# An antibody Fv against a DUF2283 domain

We start with an antibody Fv, a pair of heavy and light variable domains, set against a DUF2283 domain-containing protein from the Bacteroidota/Chlorobiota group. All structures and outcomes here are computed, with each effect inferred by comparing predicted interfaces, and none is measured.

The target: MKFNYDKETDALYINFIDEPGVDSFEMAPDYIVDVDATGRVLGLEVLNVKKKFNFDSIIFNSLPVKDVQFVGQPI

The starting design: VH: QVQLQESGPELVKPGASVKISCKASGYDSDFPYRSWVKQSNGKSLEWIGIISPDSGSTNYNQKFKGKATLTVDQASSTAYMQLNSLTSEDSAVYYCVRGMSASTQFGYWGQGTTLTVSS VL: DIVLTQSPSSIYASLGERVTLTCKASQDYHKPANWFQQKPGKSPKTLIYRNSNLRDGVPSRFSGGGSGQDYSLTISSLEFEDIGIYYCLQRGKGSTTFGGGTRLEIK

Structure prediction before any mutation:
């Protein structure tokens, strides 16, 4: 599972399944769901993220992951 | 500062194949999808398809199935498009484009690769 | 297939003039439009995504909107750097469709 932030659009993309989509739906203002041909959810796009969320910290409670990586950080 | 560098211009004969590369670089996340776009006659634009850089999974415009094959080398952050059975109608500028979402949102465009198919 | 029609194909306008470019979908697919600009000799640059959201670094004189089958891009006060071709695009089922483009020239 990947989290991508695009600074030019202030958009967060959460990729659940690494497949190209065929359609998308705005399920609520600024929340767009990507789907494949069977209706399976591939990812979630959130717009205007800086106004909605605080990214100073992220808390994981009982998340069953082996590793967490931060990539593309500033030098 | 994601940068997309495409391979240089190509002059090829009808019936040949060509493989265009698109290398992504920068310190930002390299998890945008790669889309490919054809620009004919300096204006007309057509979407060719999209590839996921991690899985290599693709989705093609029906018009380009059999004409274009999209691949990726994740280790080098390089996407490829192979065009087969070239004709003069394939002469165009081909852009590699960063897709932010699985559906499509065009953010960064490569510089374009000019393909000339000439007998 | 969805068809996006941009009209007129060319606009000639004076500096400081308000300019509105239009894009019409052949059917109402309930999808937003994106807009991008291609300056002479340059690669395309996205200006507006999902009808009205400006990309960072795009001047505030640009705005967009849309409802139903009709989409628009407005430049509130035209500047020399705005010369180029403007395209709309829309995602249909399984594919992305581009408009034919509108060339913007300064008189």
């Amino acid at each position: 599972m990947k989290f991508n932030y695009d600074k030019e659009t202030d958009a967060l993309y959460i990729n659940f399944i690494d497949e190209p989509g065929v359609d998308s739906f705005e399920m609520a203002p600024d929340y767009i769901v990507d789907v494949d041909a069977t209706g399976r959810v591939l990812g979630l796009e959130v717009l205007n993220v800086k106004k909605k969320f605080n990214f100073d910290s992220i808390i994981f409670n009982s998340l069953p992951v082996k590793d967490v990586q931060f990539v593309g950080q500033p030098i | 500062q994601v940068q997309l560098q495409e391979s240089g211009p190509e002059l090829v004969k009808p019936g040949a194949s060509v493989k265009i590369s698109c290398k992504a670089s920068g310190y930002d996340s390299d998890f945008p999808y790669r889309s490919w776009v054809k620009q004919s006659n300096g204006k007309s634009l057509e979407w060719i398809g999209i590839i996921s850089p991690d899985s290599g999974s693709t989705n093609y415009n029906q018009k380009f199935k059999g004409k274009a094959t999209l691949t990726v080398d994740q280790a080098s952050s390089t996407a490829y498009m192979q065009l087969n059975s070239l004709t003069s109608e394939d002469s165009a500028v081909y852009y590699c484009v960063r897709g932010m979402s699985a559906s499509t949102q065009f953010g960064y465009w490569g510089q374009g690769t000019t393909l000339t198919v000439s007998s | 297939d969805i068809v996006l029609t941009q009209s007129p194909s060319s606009i000639y306008a004076s500096l400081g003039e308000r300019v509105t470019l239009t894009c019409k979908a052949s059917q109402d697919y309930h999808k937003p439009a994106n807009w991008f600009q291609q300056k002479p000799g340059k690669s395309p640059k996205t200006l507006i995504y999902r009808n009205s959201n400006l990309r960072d670094g795009v001047p505030s004189r640009f705005s967009g909107g849309g409802s139903g089958q009709d989409y628009s891009l407005t430049i509130s006060s035209l500047e020399f750097e705005d010369i180029g071709i403007y395209y709309c695009l829309q995602r249909g089922k399984g594919s992305t469709t581009f408009g034919g483009g509108t060339r913007l020239e300064i008189k």

Numbering runs sequentially along each chain, with no antibody scheme. I label the antibody's residues heavy or light; unlabelled residues belong to the target.

The Fv sits on an acidic surface of strands and loops. Heavy CDR-H3 lies across the strands, touching Tyr13, Asp34 and Glu45. On one side, CDR-H1 and CDR-H2 meet the loop running from Asp18 to Pro20. On the other, light Tyr49 and CDR-L2 hold the loop containing Glu8 and Thr9, while the other light loops reach Gly21 through Ser24. Each mutant is made from the running best and compared with it.

## The rim and the Glu8 loop

Our first mutant pairs heavy S29T with light G94N. Heavy Ser29 has no steady contact, and light Gly94 makes a backbone-to-backbone hydrogen bond with Val22. The ranking is about the same, so the starting design stays. Heavy Thr29 finds no partner either, while light Asn94 keeps the bond and rests against Val22. A backbone bond can plausibly survive a change of side chain.

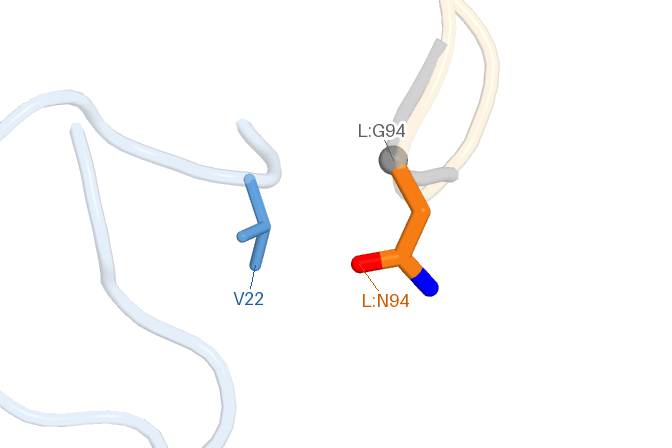
Light G94N beside target Val22, with the old side chain gray, the new one orange and target residues blue. These views use one predicted model apiece and draw its polar contacts as dashes; the text follows the consensus of the predictions, so the two can differ.

Next come heavy Y27T and light D56N. Heavy Tyr27 grazes Lys7 and Gly72; light Asp56 lies against Glu8, their backbones hydrogen-bonded. The calculation has no real preference, and neither edit is kept. Heavy Thr27 only brushes Gly72. Light Asn56 preserves the Glu8 contacts and adds a hydrogen bond to the Lys7 backbone, without evident benefit to the pair.

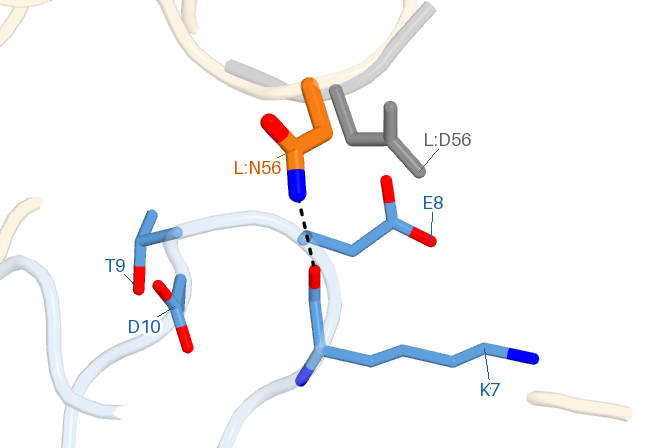
Light D56N with target Lys7, Glu8, Thr9 and Asp10.

Light R55K changes an arginine that packs against Glu8 and Thr9 and forms a salt bridge with Glu8. The modelled interaction is essentially unchanged, and the arginine stays. Light Lys55 loses Thr9 but retains the salt bridge, suggesting that either positive side chain serves.

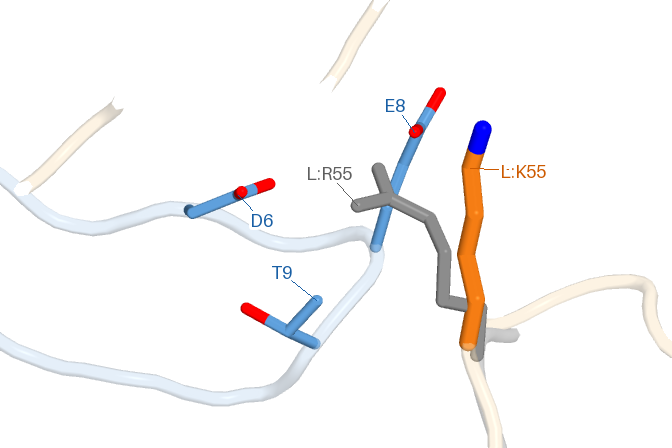
Light R55K with target Asp6, Glu8 and Thr9.

Now take heavy D28Y with heavy Y108W. Heavy Asp28 has no lasting contact, whereas heavy Tyr108 touches Glu8 and hydrogen-bonds to it. This mutant ranks about level and is set aside. Heavy Tyr28 engages nothing, and heavy Trp108 rests on Glu8 without the hydrogen bond, which therefore seems dispensable.

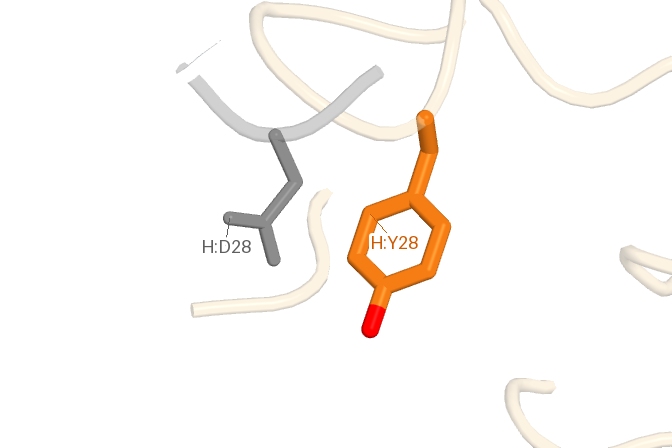
Heavy D28Y, with the old binder laid onto the new pose and no target residue near enough to draw.

## The loop from Asp18 to Pro20

Here we combine heavy Y33S and heavy S55D. Heavy Tyr33 packs against Glu19 and bonds to its backbone; heavy Ser55 touches and hydrogen-bonds to Asp18. The mutant is far less likely to bind, by the model, and is dropped. No reliable pose emerges, so we have no new contacts to read. Removing a ring and placing a carboxylate beside Asp18 could each hurt.

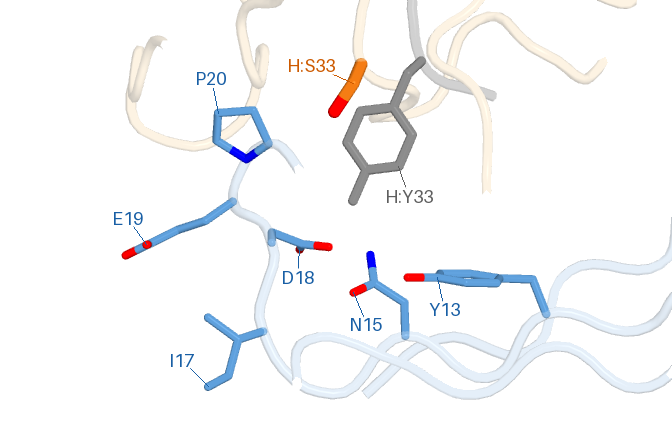
Heavy Y33S with target Tyr13, Asn15 and Ile17 through Pro20.

Another mutant combines heavy Y33F with heavy D54N. Heavy Tyr33 has the Glu19 contacts we just saw, and heavy Asp54 forms a salt bridge with Lys2 while sitting near the like charge of Asp18. The calculation favors this pair, which becomes the running best. Heavy Phe33 gives up the hydrogen bond but packs against Tyr13, Glu19 and Pro20. Heavy Asn54 loses the salt bridge and settles against Asp18. Broader ring packing and relief of repulsion are both plausible reasons, though we cannot separate them.

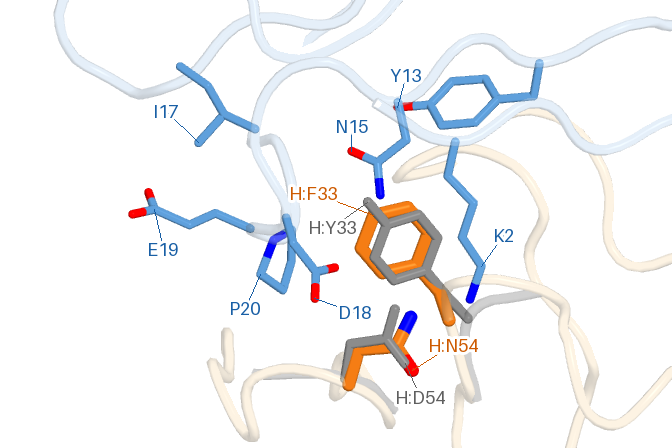
Heavy Y33F and D54N with target Lys2, Tyr13, Asn15 and Ile17 through Pro20.

## The strand face and its flanks

Heavy S101K replaces a small CDR-H3 residue resting on Tyr13. The modelled interaction gets weaker, so the serine remains. Heavy Lys101 touches Tyr13 and Asp34 but forms no salt bridge. Meanwhile, heavy Met100 loses Asp6 and Ala11, and heavy Gln105 loses its hydrogen bond to Glu45. The long side chain probably disturbs how the loop sits.

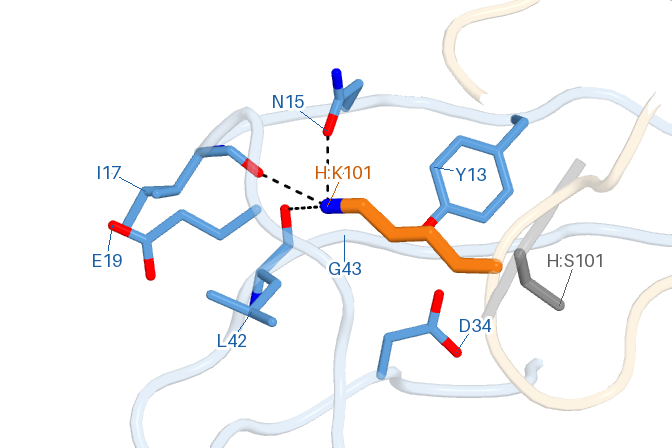
Heavy S101K among target residues including Tyr13, Glu19 and Asp34.

Across the interface, we try light Y49Q and light R50Y. Light Tyr49 packs against Thr9 and Leu47; light Arg50 lies on Ile32 and makes a salt bridge with Glu26. This mutant ranks lower and is discarded. Light Gln49 scarcely reaches Thr9, and light Tyr50 keeps Ile32 without the salt bridge. Lost packing, lost charge pairing or both may be responsible.

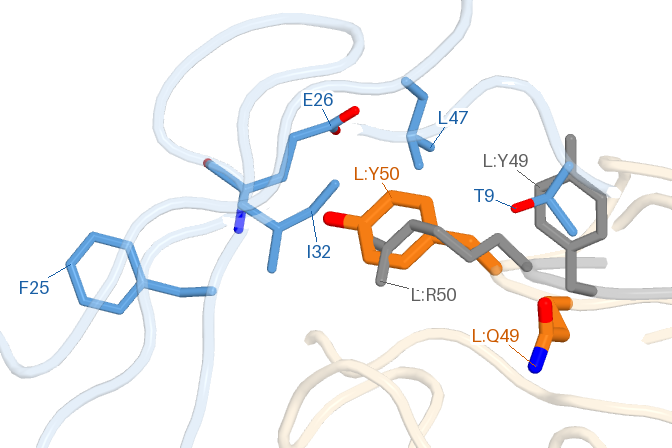
Light Y49Q and R50Y with target Thr9, Phe25, Glu26, Ile32 and Leu47.

In CDR-H2, heavy S52R changes a serine that touches and hydrogen-bonds to Asp18. The calculation strongly disfavors it, and we keep the serine. Heavy Arg52 does gain a salt bridge with Asp18, a hydrogen bond to Asn15 and packing along Asp18 to Pro20. But heavy Phe33 loses Glu19 and Pro20, and heavy Ile50 loses Pro20. The arginine appears to buy its contacts by displacing its neighbours.

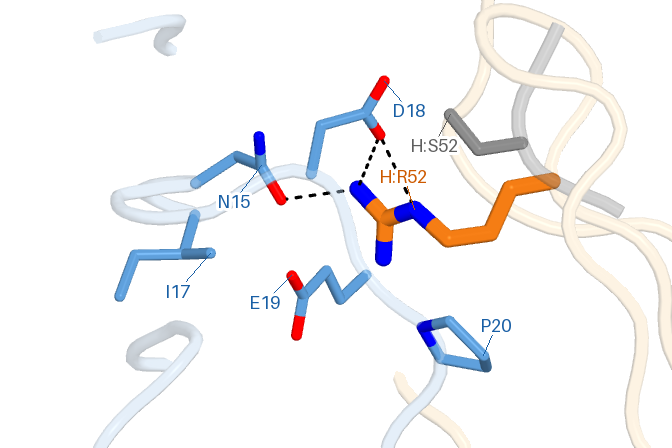
Heavy S52R with target Asn15 and Ile17 through Pro20.

## CDR-H1 and the Glu8 loop

Consider heavy Y27N with light R55L. In the running best, heavy Tyr27 rests on Gly72, and light Arg55 packs against Glu8 and forms a salt bridge with it. The mutant is less likely to bind, by the model, and goes no further. Heavy Asn27 merely skims Gly72 and Gln73, while light Leu55 touches Thr9 in place of Glu8. Since lysine was tolerated there, I suspect the lost charge, but the heavy edit may contribute.

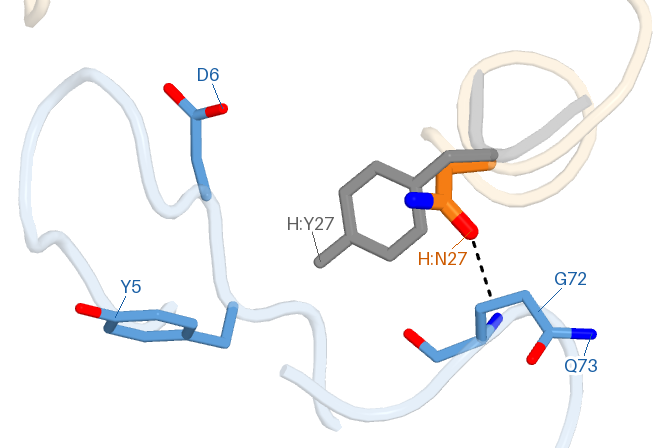
Heavy Y27N with target Tyr5, Asp6, Gly72 and Gln73.

Then we have heavy D30N and heavy Y108R. Heavy Asp30 is only just in touch with Lys2, Asn4 and Val71, and heavy Tyr108 still packs and bonds with Glu8. The modelled interaction gets stronger, and both edits join the running best. Heavy Asn30 packs against Val71 and hydrogen-bonds through its backbone to Asn4, while heavy Arg108 forms a salt bridge with Glu8. Both edits make the antibody more positive, which should suit this acidic surface, though neither is tested alone.

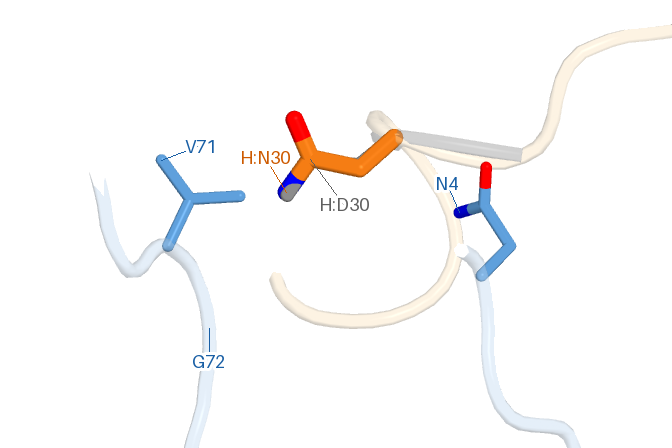
Heavy D30N with target Asn4, Val71 and Gly72.

## The edges near Glu26 and Pro20

Light R50G comes with light G94D. Light Arg50 contacts Glu26 and Ile32, and light Gly94 has its backbone bond to Val22. The ranking hardly moves, and the running best stands. Light Gly50 loses both partners and only grazes Leu47; light Asp94 keeps the bond and adds packing on Val22. Unless other gains mask its loss, the Glu26 salt bridge is optional, which casts suspicion on light Y49Q in the earlier pair.

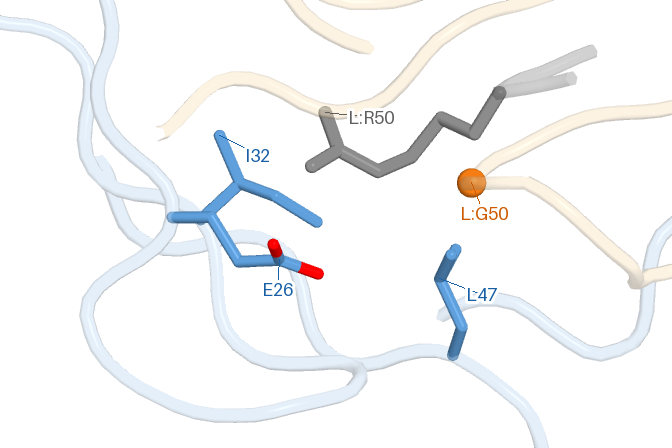
Light R50G with target Glu26, Ile32 and Leu47.

Now we pair heavy F33L with heavy T104G. Heavy Phe33 packs against Glu19 and Pro20, while heavy Thr104 touches Thr9 and hydrogen-bonds to Glu45. The mutant ranks far lower and is left behind. The model cannot place it with confidence. Leucine lacks the flat ring and glycine lacks the hydroxyl, so two separate anchors may have weakened together.

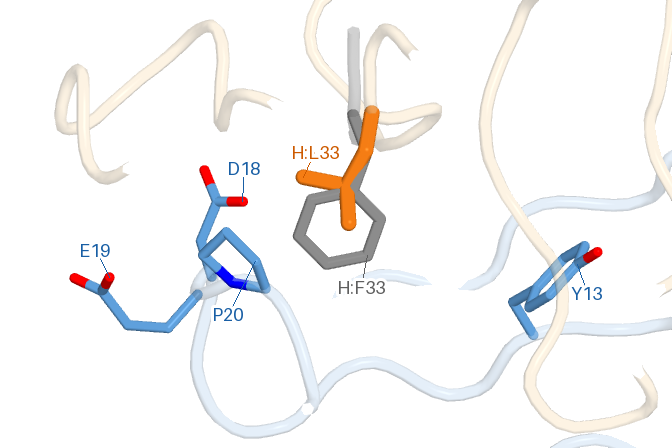
Heavy F33L with target Tyr13, Asp18, Glu19 and Pro20.

## Around Glu45 and Asp18

Heavy S101G removes a side chain that now touches Tyr13 and Glu45 and hydrogen-bonds to the latter. This edit is favored by the calculation and gives us a new running best. Heavy Gly101 bonds to Glu45 through its backbone, heavy Thr104 gains a backbone bond to the same residue, and light Arg91 gains a salt bridge with Asp34. Glycine probably lets the loop settle around the carboxylate, consistent with the result for bulky lysine.

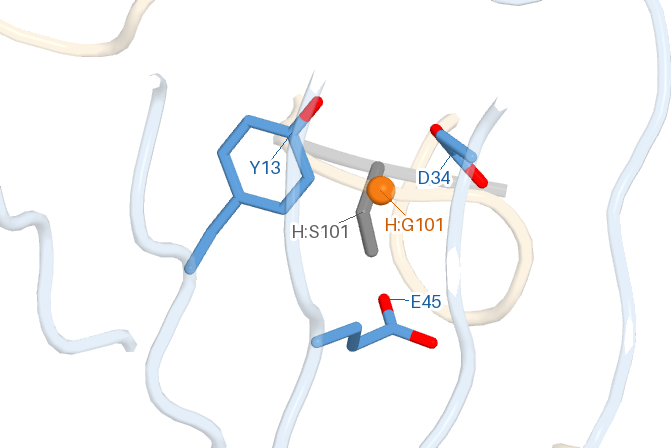
Heavy S101G with target Tyr13, Asp34 and Glu45.

Heavy G101P then changes that glycine, whose contact is the backbone bond to Glu45. The modelled interaction weakens, so glycine stays. Heavy Pro101 rests on Tyr13 without the Glu45 bond; heavy Thr104 also loses Thr9, and heavy Asn30 loses its bonds to Lys2 and Asn4. Proline has no backbone NH to donate and restricts the loop, which likely explains the drop.

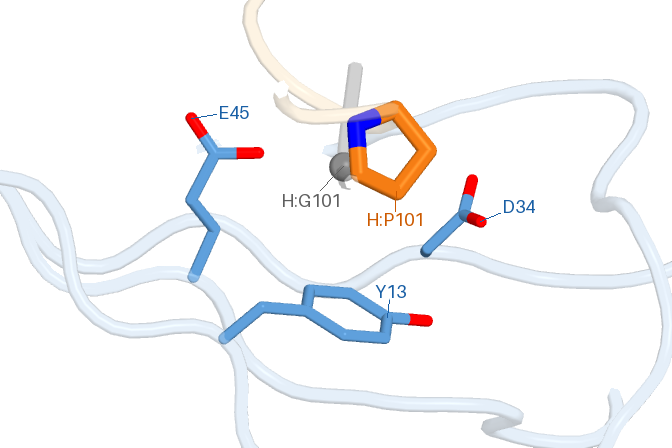
Heavy G101P with target Tyr13, Asp34 and Glu45.

Heavy S55T alters the serine that packs against Asp18 and hydrogen-bonds to it. The mutant is about as likely to bind, by the model, and is not carried forward. Heavy Thr55 keeps the packing and the bond to the Asp18 backbone. The bond from its own backbone goes, but heavy Asn54 gains one to Asp18, perhaps compensating.

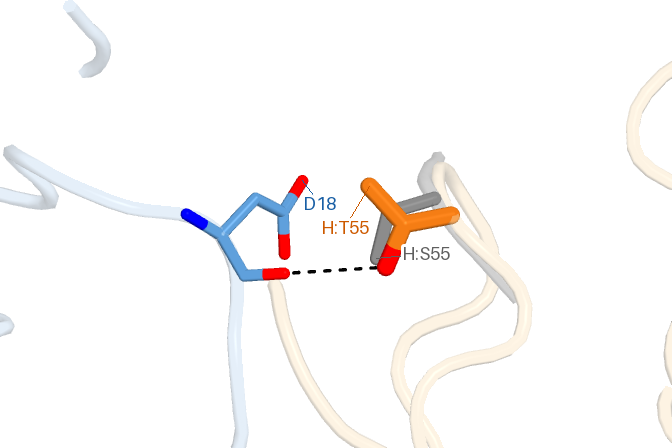
Heavy S55T beside target Asp18.

We also combine heavy G101S with heavy T104P. Both original residues bond to Glu45 through their backbones, and heavy Thr104 also uses its hydroxyl and touches Thr9. The modelled interaction gets much weaker, and the running best is unchanged. Heavy Ser101 rests on Tyr13, heavy Pro104 has no steady contact, and heavy Ser103 loses its backbone bond to Glu45. Serine alone ranked below glycine by a smaller margin, so proline probably deepens the loss by removing more donors.

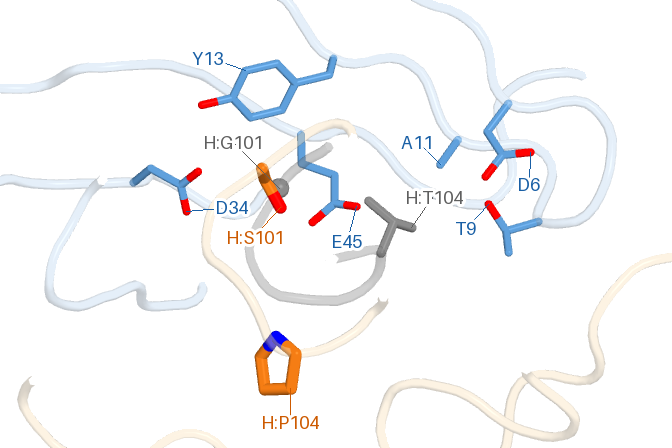
Heavy G101S and T104P with target residues including Thr9, Tyr13 and Glu45.

## What this target wants

The overall best carries heavy D30N, Y33F, D54N, S101G and Y108R, with the light chain unchanged. It ranks far higher than the start, and its predicted interface is confident.

Its sequence: VH: QVQLQESGPELVKPGASVKISCKASGYDSNFPFRSWVKQSNGKSLEWIGIISPNSGSTNYNQKFKGKATLTVDQASSTAYMQLNSLTSEDSAVYYCVRGMGASTQFGRWGQGTTLTVSS VL: DIVLTQSPSSIYASLGERVTLTCKASQDYHKPANWFQQKPGKSPKTLIYRNSNLRDGVPSRFSGGGSGQDYSLTISSLEFEDIGIYYCLQRGKGSTTFGGGTRLEIK

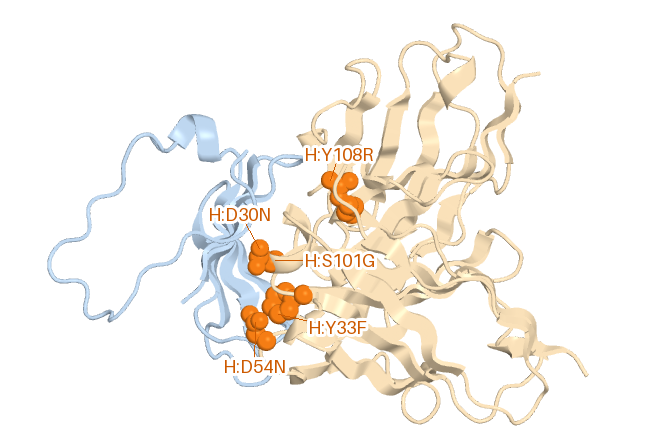
The whole final complex, with the target pale blue, the binder pale orange and side chains that differ from the start as orange spheres.

The predictions favor a compact CDR-H3 that offers hydrogen-bond donors to Glu45. Heavy Gly101 has the clearest evidence, working alongside heavy Ser103 and Thr104, with heavy Met100 packed on the strands. Avoid bulk at heavy 101 and proline at either heavy 101 or 104.

At the Asp18 loop, they favor an aromatic ring at heavy 33 against Tyr13, Glu19 and Pro20, with small, neutral polar residues at heavy 52, 54 and 55. Light Tyr49 likewise seems worth keeping against Thr9 and Leu47. Support for both rings comes from paired edits, so it is less direct.

Around Asp6 and Glu8, the predictions favor positive side chains, with arginine at heavy 98 and 108 and arginine or lysine at light 55. Neutral asparagine suits heavy 30, while heavy 28 and 29 and light 56 and 94 appear tolerant. Positive charge still needs room: arginine at heavy 52 and lysine at heavy 101 both cost their neighbours contacts, and both are predicted to weaken binding.